Interviewer: The target is a thiol-disulfide isomerase or thioredoxin from Methylacidiphilum, possibly one domain of it: MFFYENARGVGKIKFLKERAIDFSSPGFYNLYDMSSNPFFLNKRSKRFFSLFYYFLLFFFAFFPLRYLLASENLRWLTNYTQALAEAKRENKMVLMNFTGSDWCPWCQKLDKEVFSTPEFKNYAQKNLVLLEVDFPQHKSQPAELKKQNEDLANQYNVDSFPTLVLLSPQGEEVSSFGYIPGGPQPFIEKIEKLRQKAISKN
The binder is a nanobody, numbered straight along its chain, and it starts as: QVQLVESGGGLVQPRGSLRLSCAASGFTGSAFLMSWYRQAPGKEREMVSTIFIPFGKTNYSDSVKGRFTISRDNAKNTVYLHMNSLKPEDTAVYYCNAKFMGENPWGQGTQVTVSS

The two are predicted to dock like this:
């Protein structure tokens, strides 16, 4: 079945905010004001806090830039032959998303919870060629694309939506799976595990 | 755990109508193909109707063509069989079937009896 173990990812996402923002804590001021401590060396303490301050400035400056880069839309190809050629050239796996973009509730849920997230966008840009295999009900689709997508569903024995098919850089099927709960992290972890196995076989 | 549950069967007079429902639960997606089959006493299970979900393409056995209509509600994840002009020959247990992620689940069936 598609259910992997229930999602555990919610707690992991929140850890950075509390540590990065809370400069008002008494512990932080105690570290800053250590002049009465016998281990306190004025010159060494100032250098340490200066280096720490520069790490914080770099982190805050770098953090917004990483968010902006990750918020750009991913490129989903629609041409199968192009996807295979790009995957081989770049030595990347292909993730095929068999979907009903304008009618399938679970497909739309997957898109919202995983594919639209910065975490997945960042992972996919580095590691994957993405192929959308769409079966719309409420918008037109070129006849050539419709036939390609029907042929692909037959070729890969896809019998439901959403179905994800992961191909090696050489175009060989590695795995197929459905909706995975828990947001981007369990989804990325499954693909990365499969990607590592596929790389180690070569 | 995926399940299909049929409902709407019962006793009906000839030329009457019934609507069967097949509710899909535990599906984290939409099947490509859902079907109705039936099995009369002493006979093999036979296909009645199919629906290919992506395009809504329907197919019917010759014995029910023109009398039965299959349809689907994507939001409820439910498939229907609208049966009109019922005949005693339509008496059977009606089963829902789907193909989903390599599985081929069946419902437990619902009895349809058309009096003679």
């Amino acid at each position: 079945m598609f259910f992997y173990e229930n999602a555990r990812g919610v707690g992991k996402i929140k850890f950075l905010k509390e540590r990065a923002i809370d400069f008002s804590s008494p512990g932080f001021y105690n570290l800053y004001d250590m002049s009465s401590n016998p281990f306190f060396l004025n010159k060494r303490s100032k250098r340490f806090f200066s280096l720490f301050y520069y790490f914080l400035l770099f982190f805050f400056a770098f953090f917004p830039l990483r968010y902006l880069l990750a918020s750009e839309n991913l490129r989903w190809l629609t041409n199968y032959t192009q996807a295979l050629a790009e995957a081989k050239r770049e030595n990347k796996m292909v993730l095929m998303n068999f979907t009903g973009s304008d009618w399938c509730p679970w497909c739309q849920k997957l898109d919202k919870e995983v594919f639209s997230t910065p975490e997945f966008k960042n992972y996919a840009q580095k590691n994957l060629v993405l192929l959308e295999v769409d079966f719309p009900q409420h918008k037109s689709q070129p006849a050539e694309l419709k036939k390609q997508n029907e042929d692909l569903a037959n070729q890969y024995n896809v019998d439901s939506f959403p179905t994800l098919v992961l191909l090696s850089p050489q175009g060989e099927e590695v795995s197929s799976f459905g909706y995975i709960p828990g947001g981007p992290q369990p989804f990325i972890e499954k693909i990365e595990k499969l990607r590592q196995k596929a790389i180690s076989k070569n | 755990q995926v399940q299909l549950v049929e409902s709407g069967g019962g006793l009906v007079q000839p030329r009457g109508s019934l609507r069967l429902s097949c509710a899909a639960s535990g599906f984290t997606g939409s099947a490509f193909l859902m079907s109705w089959y039936r099995q009369a006493p002493g006979k093999e299970r036979e296909m009645v109707s199919t629906i290919f979900i992506p395009f809504g393409k329907t197919n019917y056995s010759d014995s029910v063509k023109g009398r039965f209509t299959i349809s689907r509600d994507n939001a409820k994840n439910t498939v229907y069989l609208h049966m009109n002009s019922l005949k005693p020959e339509d008496t059977a247990v009606y089963y829902c079937n789907a193909k989903f992620m390599g599985e081929n689940p069946w419902g437990q069936g619902t009895q349809v009896t058309v009096s003679s």
No laboratory binding measurement supports anything said here; the structures and the outcomes alike are computed predictions.

Interviewer: Trial 1 makes two swaps, valine in place of Ile53 in CDR2 and arginine in place of Met101 in CDR3. What do the old residues do?

Designer: Ile53 packs against the target's Trp103, and its backbone hydrogen-bonds to Gln137. Met101 packs on the target's Phe177 and Gly178, with a backbone hydrogen bond to Asp159. With both swaps, the design is predicted to bind better, so it becomes the reference. Val53 keeps both of its partners. Arg101 keeps the backbone bond but loses the packing, so the contacts don't explain the gain. A positive charge near the target's acidic Asp159 may help, but the trial can't divide the credit between the two swaps.

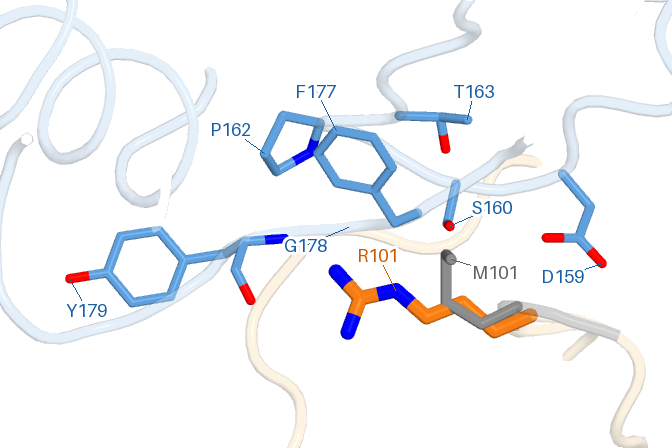
Arginine in place of Met101, with the old side chain in gray, the new one in orange and target residues, including Asp159, Phe177 and Gly178, in blue. The close-ups each come from a single predicted structure, whose polar contacts are dashed; the description keeps to bonds found in a majority of the models.

Interviewer: Trial 2 puts leucine in place of Phe32 in CDR1. What is Phe32 touching?

Designer: It lies against a run of target residues, Ala153 and Val158 through Phe161, and shares a backbone-to-backbone hydrogen bond with Asp159. The modelled interface improves with leucine, and this design becomes the reference. Leu32 gives up only Ala153 and keeps the rest, including the hydrogen bond, while the binder's Pro54 now also packs on the target's Trp103. Perhaps a smaller nonpolar side chain simply suits this patch better than a bulky ring.

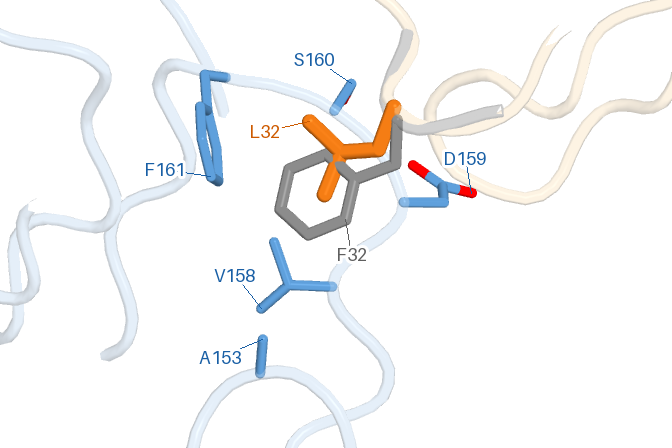
Leucine in place of Phe32, beside the target's Ala153, Val158, Asp159, Ser160 and Phe161.

Interviewer: Trial 3 pairs phenylalanine in place of Ser30 with proline in place of Phe100. What is at stake?

Designer: Ser30, in CDR1, packs on the target's Trp103 and pairs backbone to backbone with Phe161. Phe100, in CDR3, packs on Ser160. Predicted binding is much weaker, and the reference stays. Phe30 holds on to both of the serine's contacts. Pro100 makes only slight contact with Asp159, and the neighboring Lys99 loses its packing on that same residue, though Phe27 gains some on Ser160. Losing the aromatic ring at 100 may be part of the cost, but the two swaps aren't separated.

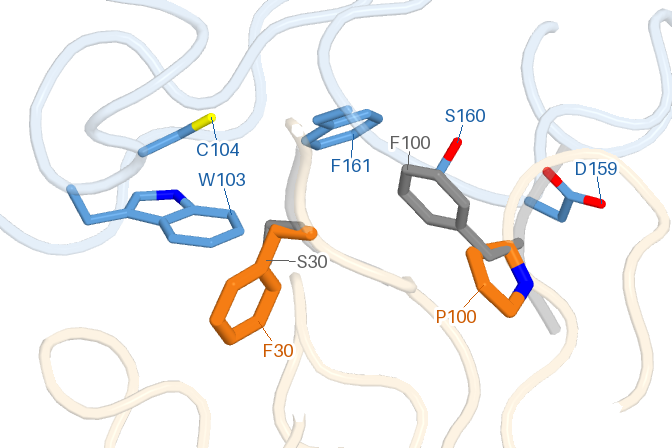
Phenylalanine in place of Ser30 and proline in place of Phe100, near the target's Trp103, Asp159, Ser160 and Phe161.

Interviewer: Trial 4 has serine in place of Gly29 and lysine in place of Pro54. Where do those sit?

Designer: Gly29, in CDR1, lightly touches the target's Trp106, Phe161 and Pro162. Pro54, in CDR2, is busier: it packs on Trp103, Phe135 and Phe161, and its backbone hydrogen-bonds to Gln137. The modelled interaction gets far weaker, so the reference is unchanged. Ser29 still makes only light contacts, now including Ser160, while Lys54 keeps Phe135 alone. A charged side chain is probably a poor match for those aromatic residues, though Ser29 may share the blame.

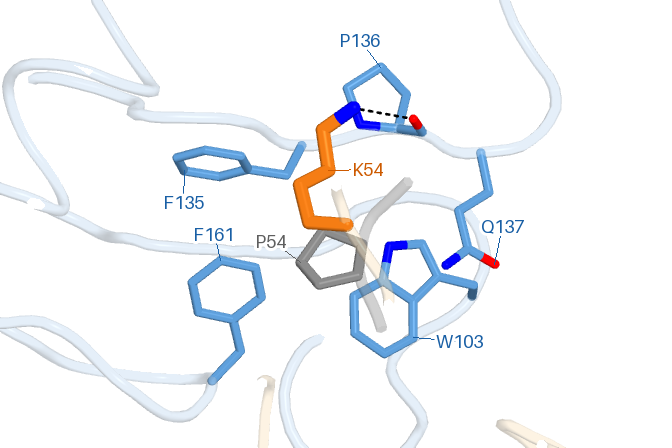
Lysine in place of Pro54, near the target's Trp103, Phe135, Gln137 and Phe161.

Interviewer: Trial 5 swaps in valine for Phe27 and leucine for Phe100. What does each phenylalanine contribute?

Designer: Phe27, in CDR1, offers a backbone hydrogen bond to the target's Trp106. Phe100 packs on Ser160. The pair is predicted to bind worse, and the reference holds. Val27 loses the hydrogen bond and merely grazes Trp106; Leu100 has only light contact with Asp159 and Ser160. Both positions end up with a looser hold, which fits the result without saying which matters more.

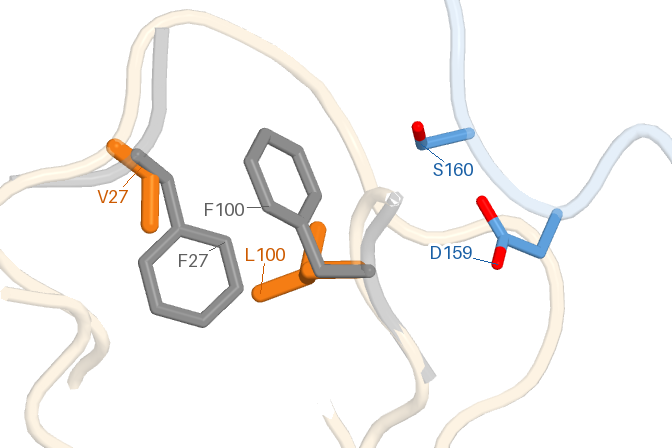
Valine in place of Phe27 and leucine in place of Phe100, with the target's Asp159 and Ser160.

Interviewer: Trial 6 returns to CDR2 with a single swap, arginine in place of Pro54. Remind me what that proline holds.

Designer: Three target aromatics, Trp103, Phe135 and Phe161, plus the backbone bond to Gln137. The predicted effect is negative, so the proline remains in the reference. Arg54 packs on Phe135, Phe161 and Ala153 and gains a hydrogen bond to Asn154, yet it loses Trp103 and Gln137. Nearby, the binder's Phe55 also loses its packing on Phe135 and Lys146. The new polar contact apparently doesn't repay what a long, charged side chain disturbs.

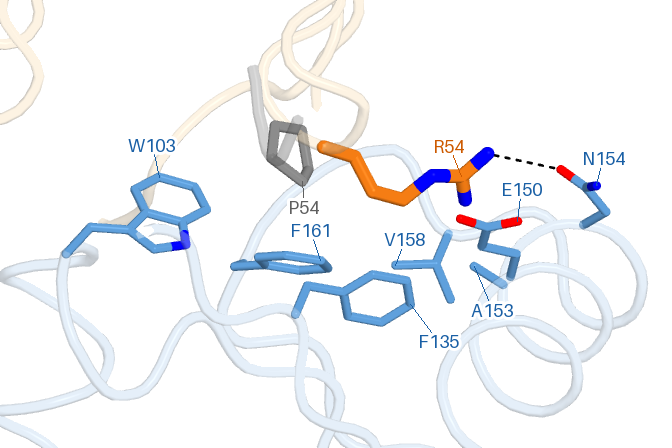
Arginine in place of Pro54, near the target's Trp103, Phe135, Asn154 and Phe161.

Interviewer: Trial 7 combines arginine in place of Gly29 with leucine in place of Phe55. What are the starting contacts?

Designer: Gly29 has its light touches on the target's Trp106, Phe161 and Pro162. Phe55, in CDR2, packs on Phe135, Lys146 and Glu150. Together the swaps make the modelled interface deteriorate badly, and the reference stays put. Arg29 packs on Ser160, but Leu55 keeps only Glu150. Arg101 picks up contacts with the target's Ser176, while Gly102 loses its backbone bond to Asp159. Leucine lacks the ring that covered Phe135 and Lys146, but this trial alone can't say which swap does the damage.

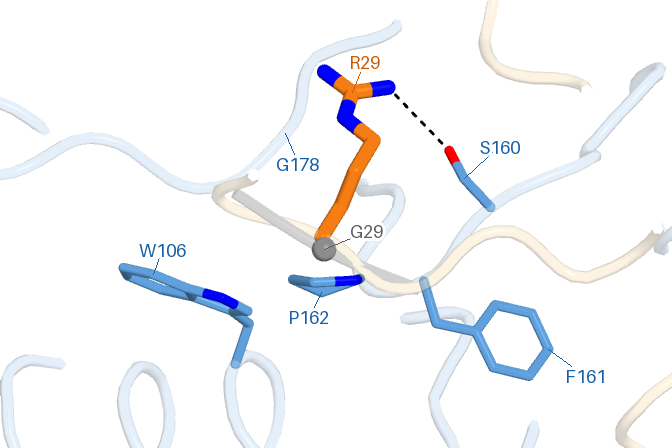
Arginine in place of Gly29, near the target's Trp106, Ser160, Phe161 and Pro162.

Interviewer: Trial 8 changes two CDR1 neighbors, with tyrosine in place of Gly29 and arginine in place of Ser30. What do they replace?

Designer: A glycine that brushes Trp106, Phe161 and Pro162 of the target, and a serine that packs on Trp103 and pairs with Phe161 through the backbone. Predicted binding is far weaker, and the reference carries on. The model doesn't settle on a trustworthy arrangement, so no new contacts can be read from it. Two large side chains in place of two small ones may crowd this stretch, but that is a guess from size alone.

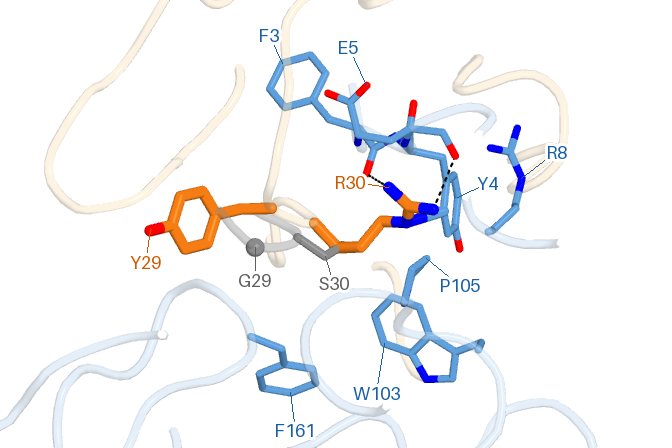
Tyrosine in place of Gly29 and arginine in place of Ser30, drawn with target residues including Phe3, Tyr4, Trp103 and Phe161.

Interviewer: Trial 9 places phenylalanine at two positions, replacing Gly29 and Pro54. What do those two touch in the reference?

Designer: Gly29 makes its usual light contacts, and Pro54 has the target's Trp103, Phe135 and Phe161 along with the backbone bond to Gln137. The predicted effect is strongly negative, so neither swap is kept. Here too the modelled complex is too uncertain for its contacts to be trusted. Phe54 would be nonpolar like proline, so greasiness alone doesn't seem to be enough; added bulk at one or both positions is a plausible problem.

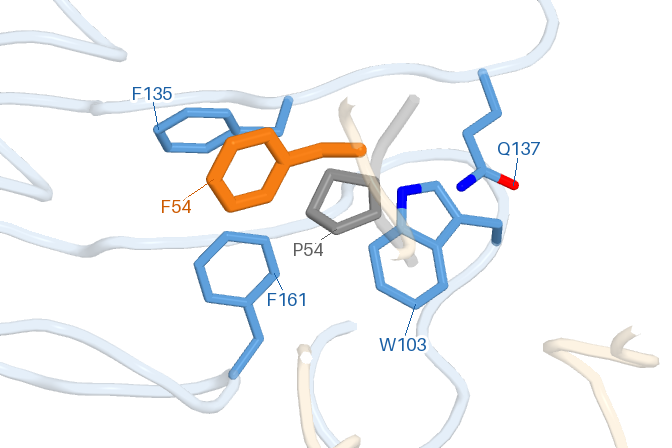
Phenylalanine in place of Pro54, with the target's Trp103, Phe135, Gln137 and Phe161.

Interviewer: Trial 10 is a single swap, methionine in place of Phe27. What could change?

Designer: The one listed contact of Phe27 is its backbone hydrogen bond to the target's Trp106. The prediction comes out about level, and the reference is left as it was. Met27 keeps that same bond. Methionine is also nonpolar and fairly large, so it probably leaves the loop much as phenylalanine does.

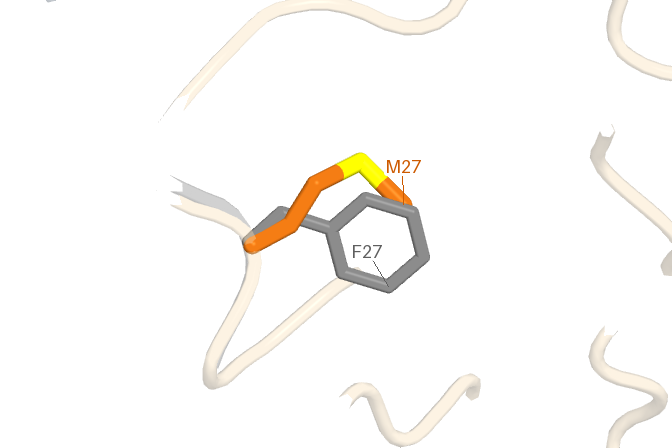
Methionine in place of Phe27, where no target residue is close enough to be drawn.

Interviewer: Trial 11 tests arginine in place of Gly29 by itself. What is there to gain or lose?

Designer: On paper, Gly29 has little to lose, just light contact with Trp106, Phe161 and Pro162 of the target. Even so, the swap is predicted to bind much worse, and glycine stays in the reference. Arg29 packs on Ser160 and hydrogen-bonds to it, but the binder's Lys99 and Gly102 both lose their contacts with Asp159. A big side chain where there was none may push CDR3 off its partner. This also shows that arginine at 29 is harmful in the model without any change at Phe55.

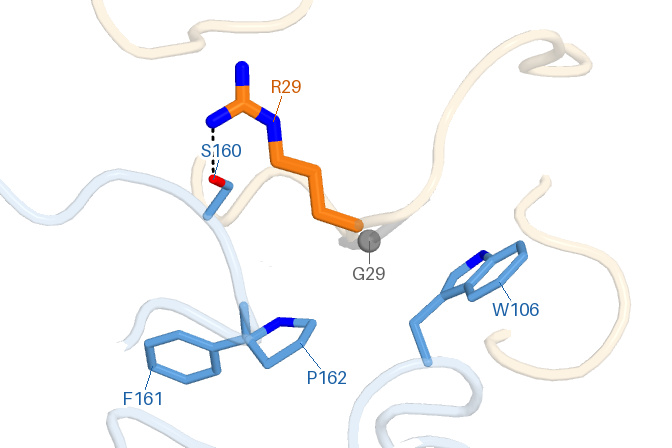
Arginine in place of Gly29 as the only swap, with the target's Trp106, Ser160, Phe161 and Pro162.

Interviewer: Trial 12 puts arginine in place of Phe27. Is the bond to Trp106 the thing to watch?

Designer: Yes, the backbone bond to the target's Trp106 is all that Phe27 has listed. With arginine, the modelled interaction gets weaker, and the reference keeps its phenylalanine. Arg27 loses the bond and only skims Trp106. A charged side chain probably doesn't settle the way a nonpolar one does here.

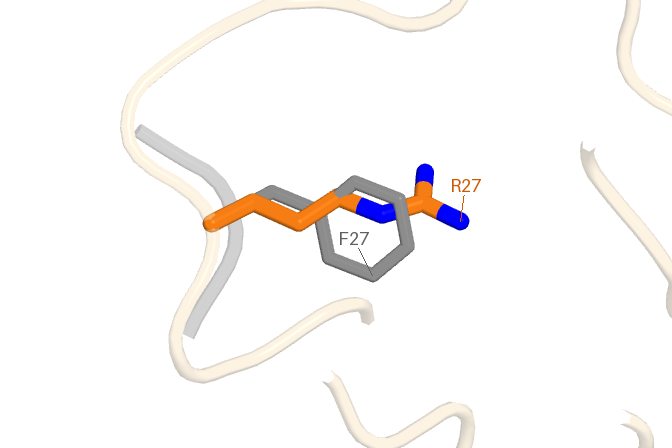
Arginine in place of Phe27, where no target residue is close enough to be drawn.

Interviewer: Trial 13 joins leucine in place of Phe55 with valine in place of Gly102. What do the originals do?

Designer: Phe55 packs on the target's Phe135, Lys146 and Glu150, and Gly102, in CDR3, gives a backbone hydrogen bond to Asp159. The modelled interface worsens by a wide margin, and the reference survives. Leu55 has only faint contact with Lys146 and Glu150, and Val102 has no steady contact. Phe27 and Arg101 lose their backbone bonds and Phe100 its packing, though Phe27 and Arg101 find some new partners. Valine's added bulk may disturb CDR3, but Leu55 could be contributing.

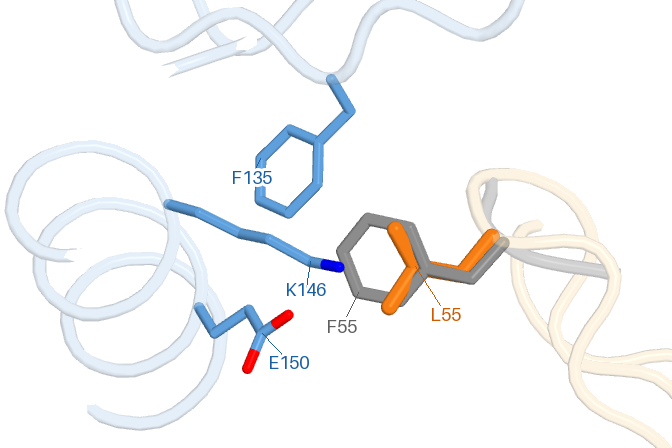
Leucine in place of Phe55, near the target's Phe135, Lys146 and Glu150.

Interviewer: Trial 14 has lysine in place of Phe27 and aspartate in place of Gly102. Which contacts are exposed?

Designer: Two backbone hydrogen bonds, from Phe27 to the target's Trp106 and from Gly102 to Asp159. Predicted binding is much weaker, so the reference doesn't move. Both bonds vanish, as do the backbone bonds of Pro54 and Arg101 and the packing of Phe100. Lys99 gains a salt bridge with Asp159 and Arg101 gains hydrogen bonds at Ser176, without rescuing the design. Asp102 brings a negative charge towards the target's own Asp159, and like charges repel, though Lys27 may add to the harm.

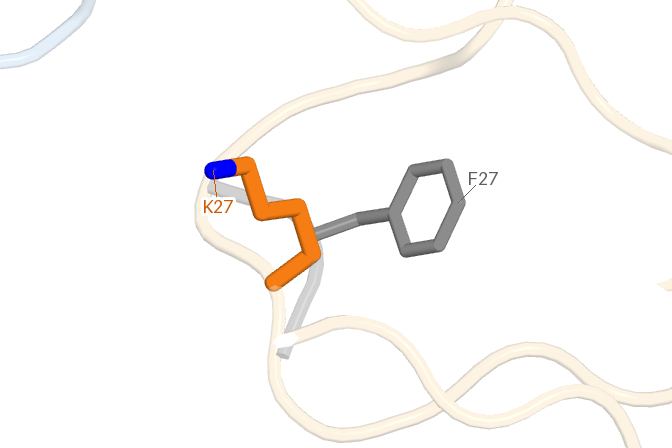
Lysine in place of Phe27, where no target residue is close enough to be drawn.

Interviewer: Trial 15 is arginine in place of Ala31 in CDR1. How involved is that alanine?

Designer: Only slightly: it has light contact with the target's Asp159 and Ser160. The swap is predicted to bind worse, and alanine stays in the reference. Arg31 touches the same two residues just as lightly, but the framework residue Asn74 loses both its packing on Trp103 and its hydrogen bond to Gln137. The larger side chain may shift the nanobody slightly, so that the cost appears elsewhere.

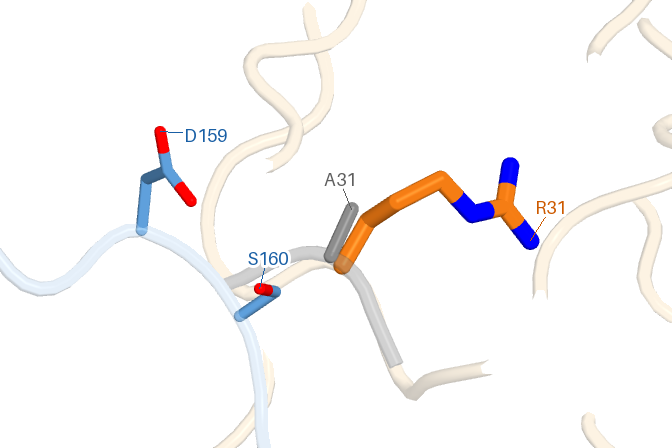
Arginine in place of Ala31, beside the target's Asp159 and Ser160.

Interviewer: Trial 16 puts isoleucine in place of Phe27 and tyrosine in place of Arg101. What does Arg101 do in the reference?

Designer: It packs on the target's Gly178 and has a backbone bond to Asp159; Phe27 has its backbone bond to Trp106. The predicted effect is negative, and the reference remains. That is instructive, because Tyr101 makes more contacts than arginine, adding Ser160, Phe161 and Pro162. Against that, Ile27 loses its hydrogen bond, Pro54 loses Phe161 and Phe100 loses Ser160. Giving up the positive charge near Asp159 may also count, but the swaps aren't separated.

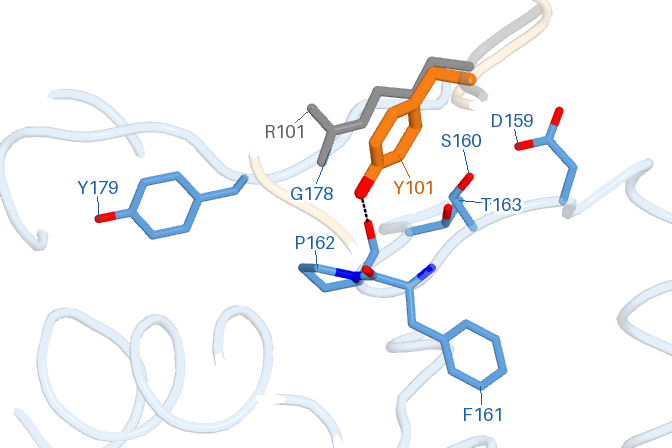
Tyrosine in place of Arg101, near the target's Asp159, Ser160, Phe161 and Gly178.

Interviewer: Trial 17 uses leucine in place of Thr28 and threonine in place of Arg101. What does Thr28 touch?

Designer: Thr28, in CDR1, packs on the target's Trp106 and Tyr179, while Arg101 has Asp159 and Gly178. The modelled interaction becomes far weaker, and the reference is retained. Leu28 keeps its partners and adds Pro181. Thr101 bonds to Ser160 and Thr163 instead of Asp159, while Phe27 and Gly102 lose their backbone bonds and Phe100 its packing. Since Leu28 looks well placed, the loss of arginine's charge is one candidate, but only a tentative one.

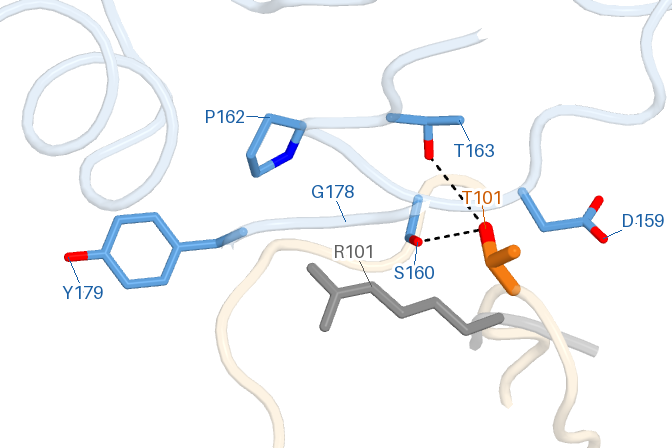
Threonine in place of Arg101, with the target's Asp159, Ser160, Thr163 and Gly178.

Interviewer: Trial 18 makes asparagine replace Gly29 and isoleucine replace Phe55. What do they take over?

Designer: The glycine's light touches on Trp106, Phe161 and Pro162, and the phenylalanine's packing on Phe135, Lys146 and Glu150, all on the target. The design is predicted to bind far worse, and the reference stands. Asn29 gains packing and a hydrogen bond at Ser160, but Ile55 barely meets Lys146 and Glu150, and Phe27, Pro54 and Phe100 each lose a contact. A side chain at 29 and a missing ring at 55 could both be to blame.

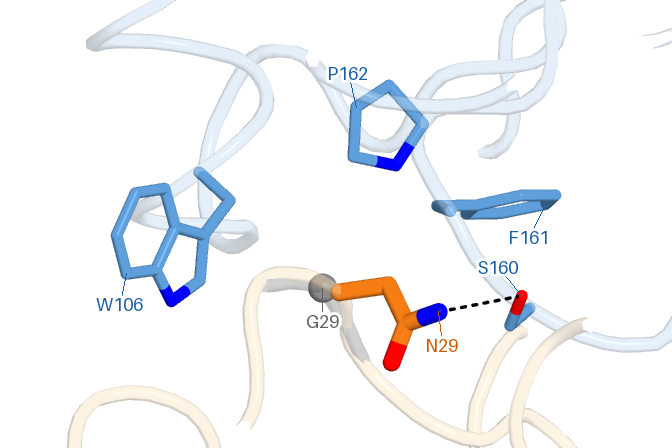
Asparagine in place of Gly29, near the target's Trp106, Ser160, Phe161 and Pro162.

Interviewer: Which design comes out best overall?

Designer: The one from trial 2, carrying Val53, Arg101 and Leu32. It is predicted to bind far better than the starting nanobody: QVQLVESGGGLVQPRGSLRLSCAASGFTGSALLMSWYRQAPGKEREMVSTIFVPFGKTNYSDSVKGRFTISRDNAKNTVYLHMNSLKPEDTAVYYCNAKFRGENPWGQGTQVTVSS

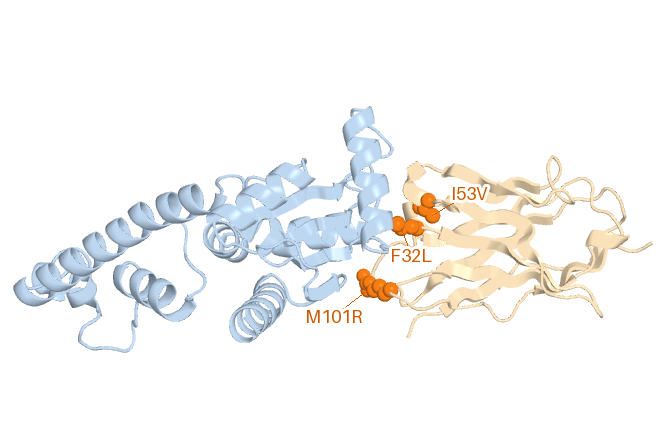
The whole final complex, with the target in pale blue, the binder in pale orange and the side chains that differ from the start as orange spheres.

Interviewer: So what does this target want from a binder?

Designer: In CDR1, the predictions favor no side chain at 29: all five replacements fare far worse, and arginine does so alone. They favor a large nonpolar residue at 27, where phenylalanine and methionine keep the backbone bond to Trp106; valine, isoleucine, lysine and arginine lose it, and every design with one of them scores worse. Leucine is favored over phenylalanine at 32, and small alanine over arginine at 31.

In CDR2, they favor proline at 54, among the target's Trp103, Phe135 and Phe161. Arginine is worse there by itself; lysine and phenylalanine fail only alongside swaps at Gly29. An aromatic ring at 55 looks useful against Phe135, Lys146 and Glu150, but it is never tested alone.

In CDR3, the predictions lean towards phenylalanine at 100, arginine at 101 and glycine at 102, close to the target's Asp159 and Ser160. Each of those rests on paired swaps, so hold them loosely. What to avoid is bulk at the glycines and charge among the aromatics. And don't simply count new contacts: several swaps gain some and are still predicted to bind worse, often while backbone hydrogen bonds elsewhere are lost.